# Mutating a helical minibinder against a cyclic nucleotide-binding protein

Target, a cyclic nucleotide-binding protein from Pseudomonadota: MNNAYDIDTDTILHPVGTDFDITAIGAAQNPWWNRTLCAVNDAWVRLGVLDGDFHWHKHDDTDEFFMVMEGQLDIELEDRMVTLQPGQAFTVPRGVMHFPHARGRTVVLMIERAGVAPTGD

Starting design, a 92-residue minibinder: MALLAAGGYLTPEELERRGRLYERIMESYEELAKQLYEAAARIVREKGGAGASEKDLRMYRFFMREYEKALRNLEEYERKYEANKAAVRRRQ

A model of the two together, with the target as the first chain:
């Protein structure tokens, strides 16, 4: 079991107008790692480095976009599994329970409303 | 047919599957709550005697809020689980 839930959701790493290399940032991290890279309007762009199972959760009032950059993410829904390979994406609709499963070391880009806790509502 | 609640249209197999899903969701929230509480407790153990930083206090409060949310979600799914069991009983 992954024993440290190491997230810092309050810090935006790159202010608007700053360029950065998402691939390089992801490559340098060990699971479990989650940080907000930047803000765009009222949304936050987050990067997660995962290996194994997250948790069932939902966001009642906001959608959550996932795009895999490296590895494989299986997003379990109540009625099906959504499998994402690098370059593939899926937006989990608001109110929908989901359980992300990283199949090996997986780097995931996420976009969601600013201030949303990664652990859900 | 009389008007049935949404769960009244599920087959016995579908009700069993939903019950197992609710159990997995409850187990997930239980584990999440344990991890969040331990994360908060770790801050106290490592920083409490030397004066916690502003970031330490912010993270402590974050973990405790998320812990409380996880417990509320667990309670919600416990209610859903019991309702599903009642639906199974009605089919038997």

The site combines the target's N-terminal loop around Tyr5 and Ile7, a central patch around His55, Trp56, Glu76, Glu78 and Met97, and the C-terminal tail from Ala117 to Asp121. The binder's first helix lies mainly across the central patch, while its second reaches the target's two ends.

All structures and binding outcomes here come from computation, not experiment. Each trial is compared with the reference, the best design so far. Mutated positions always belong to the binder.

## Trial 1: Glu14→Gln/Asp56→Glu/Asn73→Asp

This combination is computed to be strongly unfavorable, and no reliable bound structure emerges. In the reference, positions 14 and 56 make no lasting target contact, whereas Asn73 hydrogen-bonds to the backbone of target Asp121. A negative charge beside that acidic terminal residue may be repelled, although the trial does not isolate it.

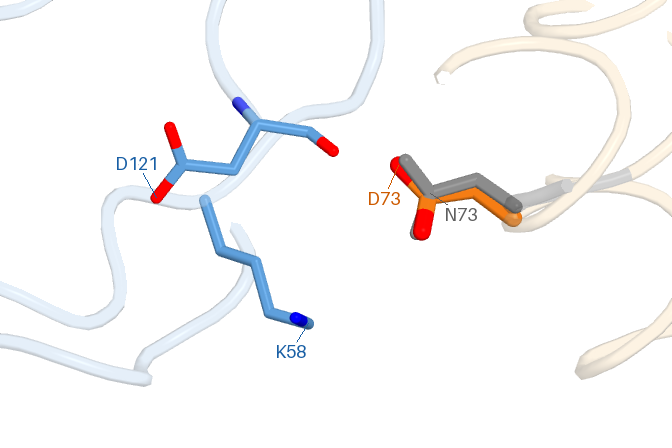
Asn73→Asp with target Lys58 and Asp121, showing the old side chain in gray, the new one in orange and target residues in blue. Throughout, dashed lines are the polar contacts of just the one model drawn; some don't hold up in repeat predictions, and the text doesn't count them.

## Trial 2: Glu31→Leu/Phe62→Trp/Glu66→Ile

The triple mutant is a poorer predicted binder. Ile66 rests against target Ala117 but cannot reproduce the Glu66 hydrogen bond to target Thr119. Trp62 trades target Ile7 for Thr9, and position 31 stays peripheral. Binder Lys69 gains a salt bridge to target Asp121 while losing its bond to the Gly120 backbone. Disturbed hydrogen bonding along the tail may contribute to the decline.

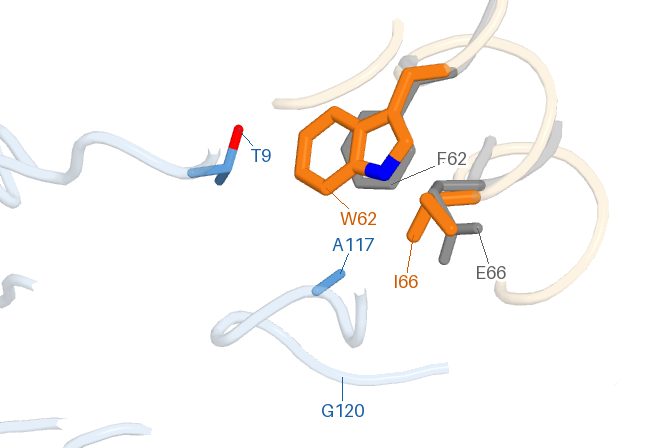
Phe62→Trp/Glu66→Ile with target Thr9, Ala117 and Gly120, the old binder superimposed on the new pose.

## Trial 3: Gln35→Asn

Gln35→Asn is computed to be favorable and becomes part of the reference. On the first helix, glutamine only grazes target Met1 and Asn2, whereas asparagine packs against Tyr5. Binder Glu31 also gains contact with target His55, and binder Met59 with target Asp8. The shorter amide probably lets the target's N-terminal loop settle closer.

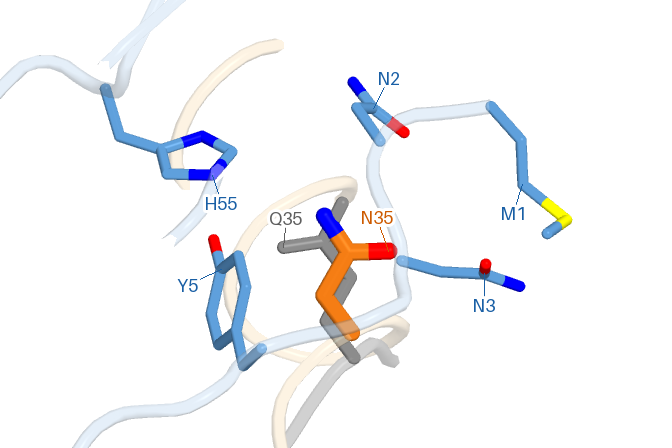
Gln35→Asn with target Met1, Asn2, Asn3, Tyr5 and His55.

## Trial 4: Ile25→Leu/Glu31→Ile

Together these give a much poorer predicted binder. Ile25 spans target Trp56 and Met97, but leucine reaches only Trp56, and binder Tyr29 and Tyr77 lose Met97 as well. Ile31 gives up the contact with target His55. The altered branching at position 25 may disrupt the hydrophobic cluster around Met97, though either mutation could be responsible.

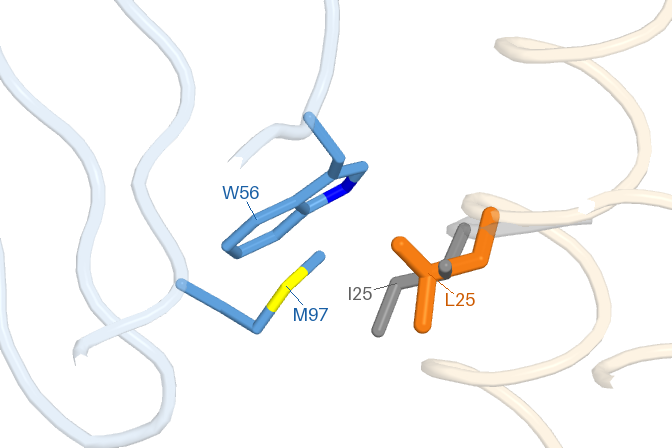
Ile25→Leu with target Trp56 and Met97.

## Trial 5: Asn35→Tyr

Tyrosine at position 35 is computed to be unfavorable. Where asparagine packs against target Tyr5, the ring only brushes Asn3 and Tyr5. The contacts gained by binder Glu31 and Met59 disappear, as does Leu36 packing on target Tyr5. Like the original glutamine, tyrosine appears too large for a close fit.

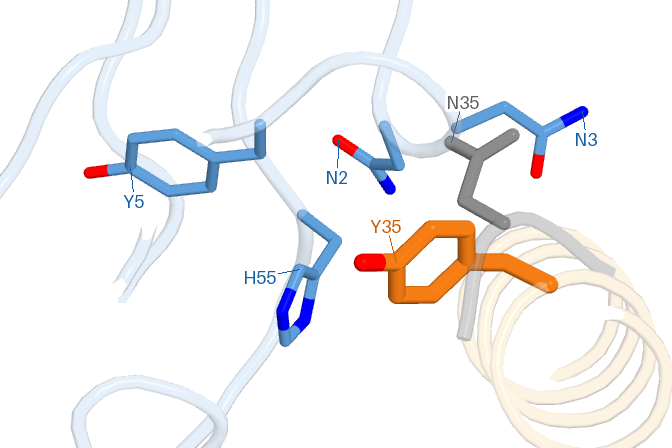
Asn35→Tyr with target Asn2, Asn3, Tyr5 and His55.

## Trial 6: Ala2→Ser/Glu14→Gln/Ala39→Ser

This variant is a better predicted binder, and all three mutations are carried forward. Neither alanine has a stable target contact, but Ser2, in the binder's opening loop, hydrogen-bonds to target Glu78, and Ser39, on the first helix, to the target Tyr5 backbone. Binder Asn35 also gains a bond to target His55. Gln14 remains clear of the target. The small hydroxyls plausibly explain the gain, but their separate contributions are unknown.

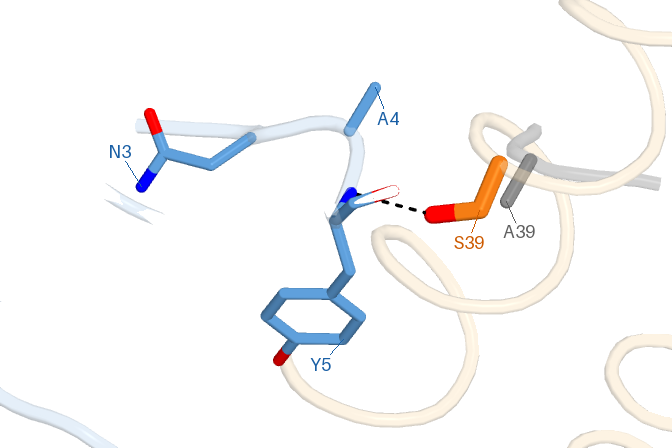
Ala39→Ser with target Asn3, Ala4 and Tyr5.

## Trial 7: Leu4→Val/Leu32→Ile/Lys34→Gln

The three substitutions are computed to be unfavorable together. In the reference, Leu4 packs against target Glu78 and Met97 and bonds to Glu78 through its backbone; valine keeps none of this. Gln34 loses the lysine's contact with target Asn2, while Ile32 retains target Tyr5, His55 and Thr119. The contacts therefore point toward the shortened side chains at positions 4 and 34.

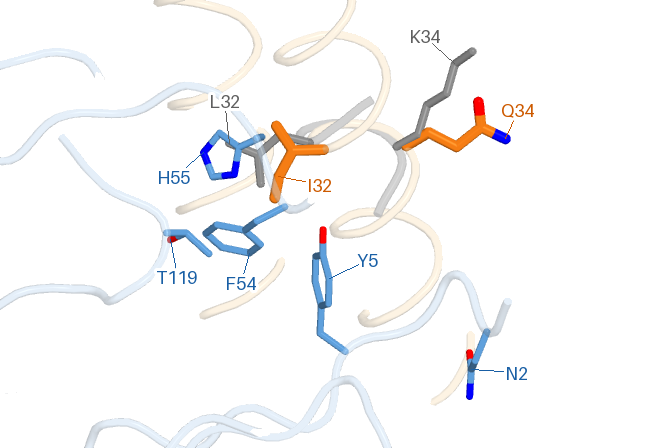
Leu32→Ile/Lys34→Gln with target Asn2, Tyr5, Phe54, His55 and Thr119.

## Trial 8: Ser28→Val/Asn73→Lys

The pair yields a far poorer predicted binder with no dependable pose. Ser28 normally lies against target Trp56, bonding to that residue's backbone and, through its own backbone, to His55. Valine adds bulk and removes the hydroxyl. Lysine replaces the Asn73 amide that bonds to the target Asp121 backbone, so either change could matter.

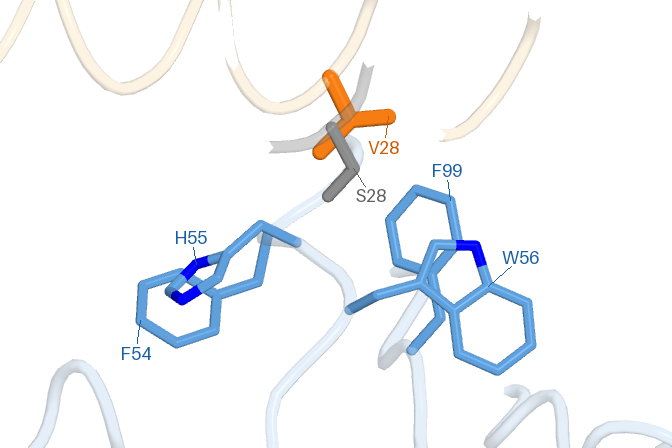
Ser28→Val with target Phe54, His55, Trp56 and Phe99.

## Trial 9: Phe63→Leu

On its own, Phe63→Leu is computed to be strongly unfavorable. Phenylalanine packs against target Ile7 from the second helix, and leucine makes no lasting contact. On the first helix, Ser28 and Glu31 lose interactions with target His55, and Leu32 loses target Tyr5. The aromatic ring seems to support packing well beyond its immediate partner.

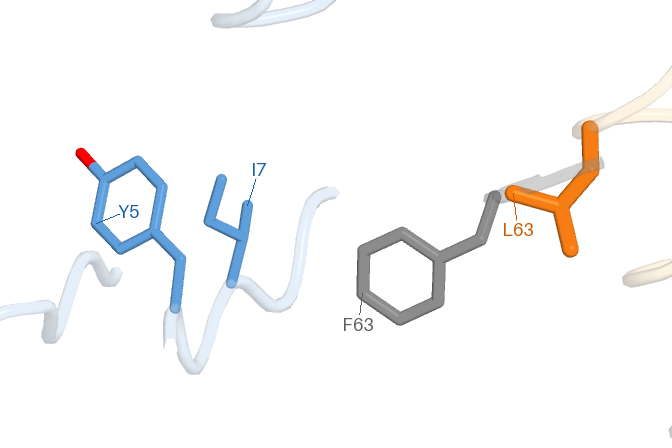
Phe63→Leu with target Tyr5 and Ile7.

## Trial 10: Ser39→Gln

Glutamine here makes a poorer predicted binder. The serine's hydrogen bond to the target Tyr5 backbone gives way to a glancing contact, and binder Asn35 loses its packing on target Asn3 and its bonds to Tyr5 and His55. Glutamine can donate hydrogen bonds too, but is probably too long to do so here.

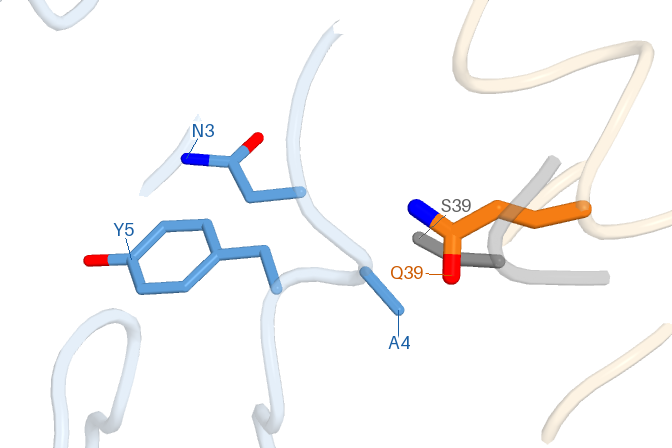
Ser39→Gln with target Asn3, Ala4 and Tyr5.

## Trial 11: Leu4→Asn/Ser28→His

This double mutation is computed to be highly unfavorable, leaving the binder without a credible placement. Asparagine removes the hydrophobic side chain that meets target Glu78 and Met97, and histidine puts a ring where serine fits against target His55 and Trp56. Crowding at position 28 is plausible, but cannot be separated from the change in the loop.

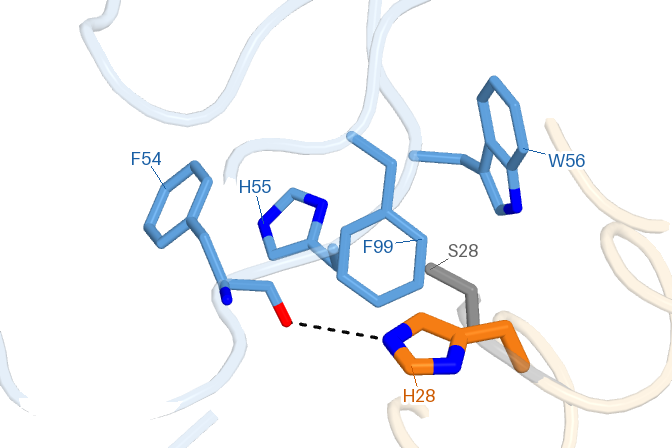
Ser28→His with target Phe54, His55, Trp56 and Phe99.

## Trial 12: Tyr29→Phe

Removing the hydroxyl of Tyr29 is computed to be unfavorable. Both rings pack against target Met97 from the first helix, so the contacts do not explain the difference.

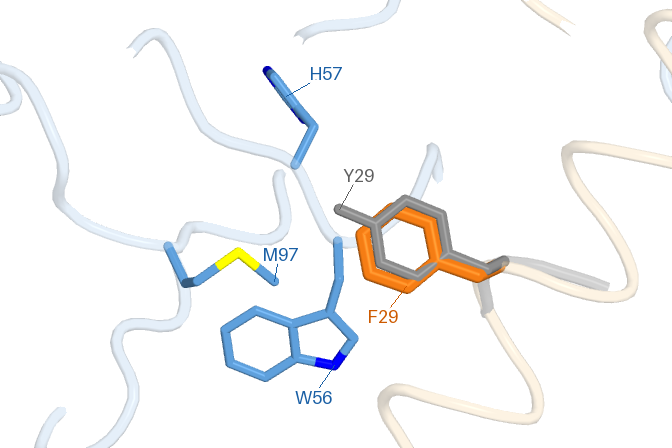
Tyr29→Phe with target Trp56, His57 and Met97.

## Trial 13: Leu32→Val/Lys34→Arg

Predicted binding is essentially unchanged, and the reference stands. Val32 keeps target Tyr5 and His55 but no longer reaches Thr119, and Arg34 only skims target Asn2. Binder Ser28 gains target Phe99 and binder Tyr29 gains His55, while Ser28 loses its Trp56 packing and both it and Glu31 lose interactions with His55. These gains and losses may cancel.

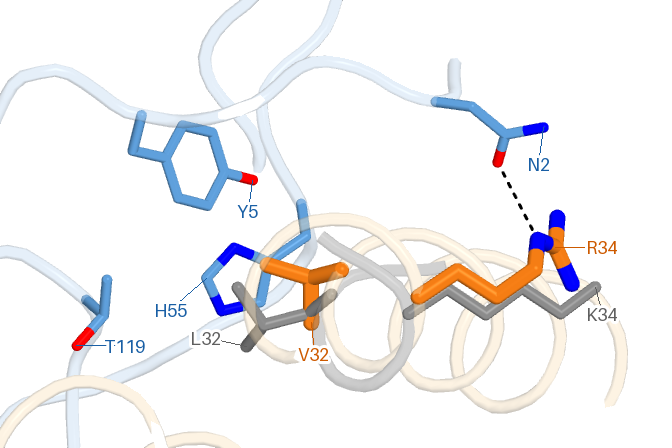
Leu32→Val/Lys34→Arg with target Asn2, Tyr5, His55 and Thr119.

## Trial 14: Leu3→Lys/Ile25→Val/Leu36→Met

The result is a much poorer predicted binder. Lys3 loses the backbone hydrogen bond that Leu3 makes to target Glu78. Val25 still meets target Trp56 and Met97, and Met36 still meets Tyr5. However, binder Leu32 and Ser39 lose their interactions with Tyr5, and Asn35 its bond to His55. The interface appears to loosen in several places, with no single mutation clearly responsible.

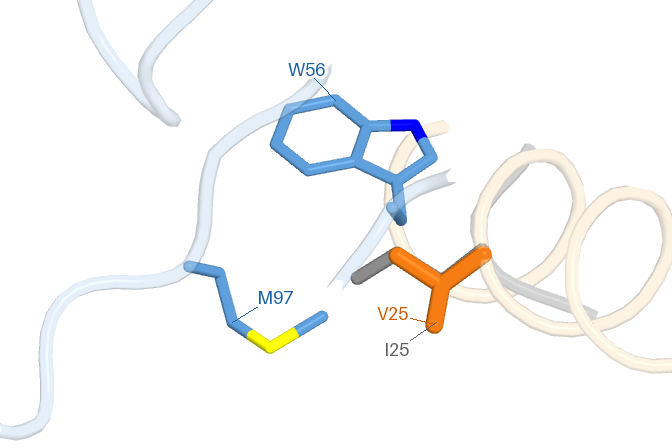
Ile25→Val with target Trp56 and Met97.

## Trial 15: Glu31→Lys/Leu36→Gln

These mutations are computed to be strongly unfavorable, and the binder shifts on the target. Lys31 loses target His55, and Gln36 loses Tyr5. Binder Ser28, Leu32 and Asn35 also shed interactions with target His55, Tyr5 and Asn3, respectively. A polar amide is probably a poor substitute for leucine against the Tyr5 ring, although the charge reversal may also contribute.

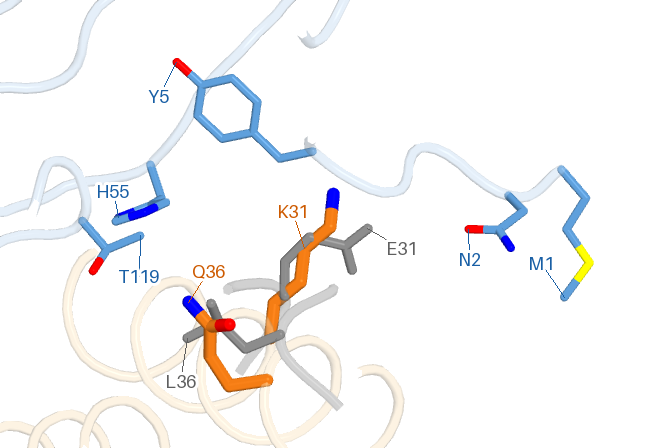
Glu31→Lys/Leu36→Gln with target Met1, Asn2, Tyr5, His55 and Thr119.

## Trial 16: Ser28→Arg

Arginine at position 28 gives a far poorer predicted binder, and no trustworthy complex is obtained. As the only mutation, it shows this position to be sensitive in its own right. Together with the valine and histidine variants, it suggests that the space against target His55 and Trp56 suits a small side chain able to bond to the Trp56 backbone.

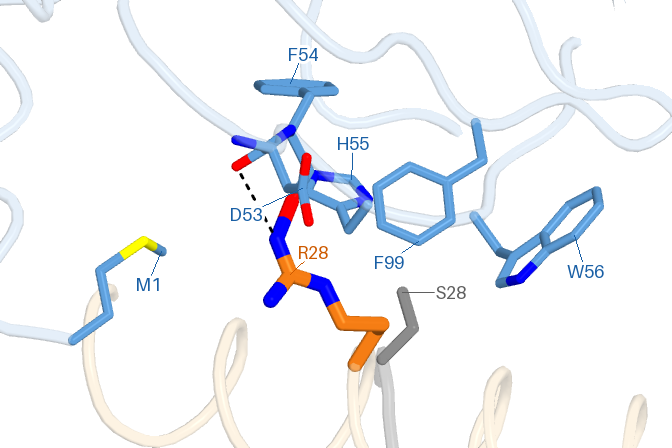
Ser28→Arg with target Phe54, His55, Trp56 and Phe99.

## Trial 17: Ser39→Glu

Ser39→Glu is computed to be unfavorable. Glutamate makes only marginal contact with target Tyr5, losing the serine's bond to its backbone. Binder Asn35 loses interactions with target Asn3 and His55, and Ser28 its backbone bond to His55. Since neutral glutamine behaves similarly, length is a likelier cause than charge.

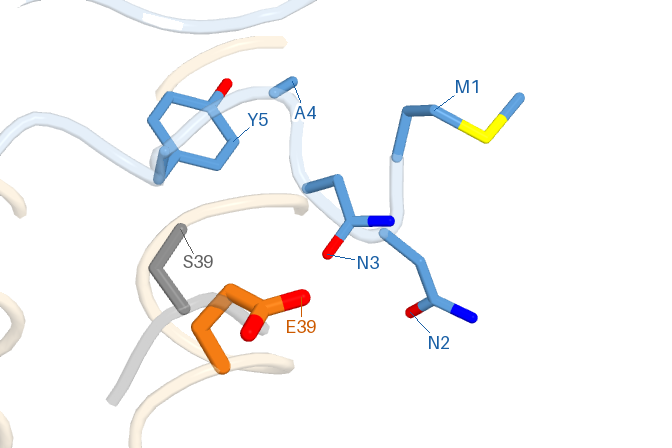
Ser39→Glu with target Asn2, Asn3, Ala4 and Tyr5.

## Trial 18: Leu32→His/Met59→Lys

This pair produces a better predicted binder and becomes the reference. His32 keeps the leucine's packing on target Tyr5, His55 and Thr119, adds Phe54, and hydrogen-bonds to Tyr5 and His55. Lys59, like methionine, packs against target Asp8, but also brings its positive charge near target Arg35. Binder Ser28 gains target Phe99, while it, Glu31 and Asn35 each give up an interaction with His55. A ring that both packs and hydrogen-bonds is the likelier source of the gain, though histidine is not tested alone.

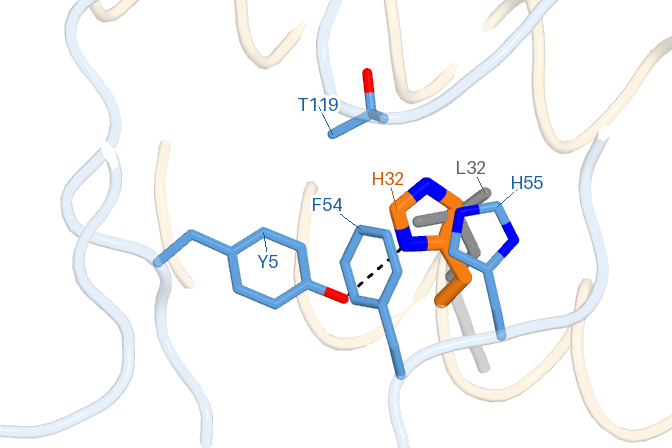
Leu32→His with target Tyr5, Phe54, His55 and Thr119.

## Final design

The best design carries Ala2→Ser/Glu14→Gln/Leu32→His/Gln35→Asn/Ala39→Ser/Met59→Lys. It is a far better predicted binder than the starting design, and its interface is modelled with confidence.

Final sequence: MSLLAAGGYLTPEQLERRGRLYERIMESYEEHAKNLYESAARIVREKGGAGASEKDLRKYRFFMREYEKALRNLEEYERKYEANKAAVRRRQ

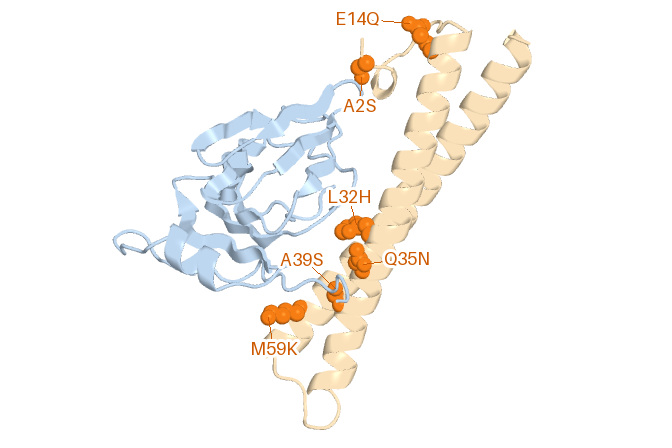
The final complex, with the target in pale blue, the binder in pale orange and side chains that differ from the start as orange spheres.

## What the target favors in a binder

The predictions favor close contact with the target's N-terminal loop, especially Tyr5. On the binder, this means a short amide at position 35, a small hydroxyl at 39, hydrophobic Leu36, and aromatic Phe63 reaching Tyr5 and Ile7. At position 32, histidine appears well suited to linking target Tyr5 with His55.

In the central patch, the models favor small Ser28 against target Trp56, with Ile25 and Tyr29 packing on Met97. The binder's opening loop holds target Glu78 through Ser2 and the backbone of Leu3 and Leu4. Binder Glu66, Lys69 and Asn73 hydrogen-bond along the target's tail. Salt bridges from binder Arg24 to target Glu76 and binder Lys55 to target Asp8 complete the interface, although their contributions are untested.

Single mutations argue against bulk at positions 28, 35 and 39, and against losing the Phe63 ring or the Tyr29 hydroxyl. Combined mutations suggest, less firmly, avoiding shorter or polar replacements for Leu4, changes to Ile25, a polar residue at 36, a hydrophobic one at 66 and either charge at 73.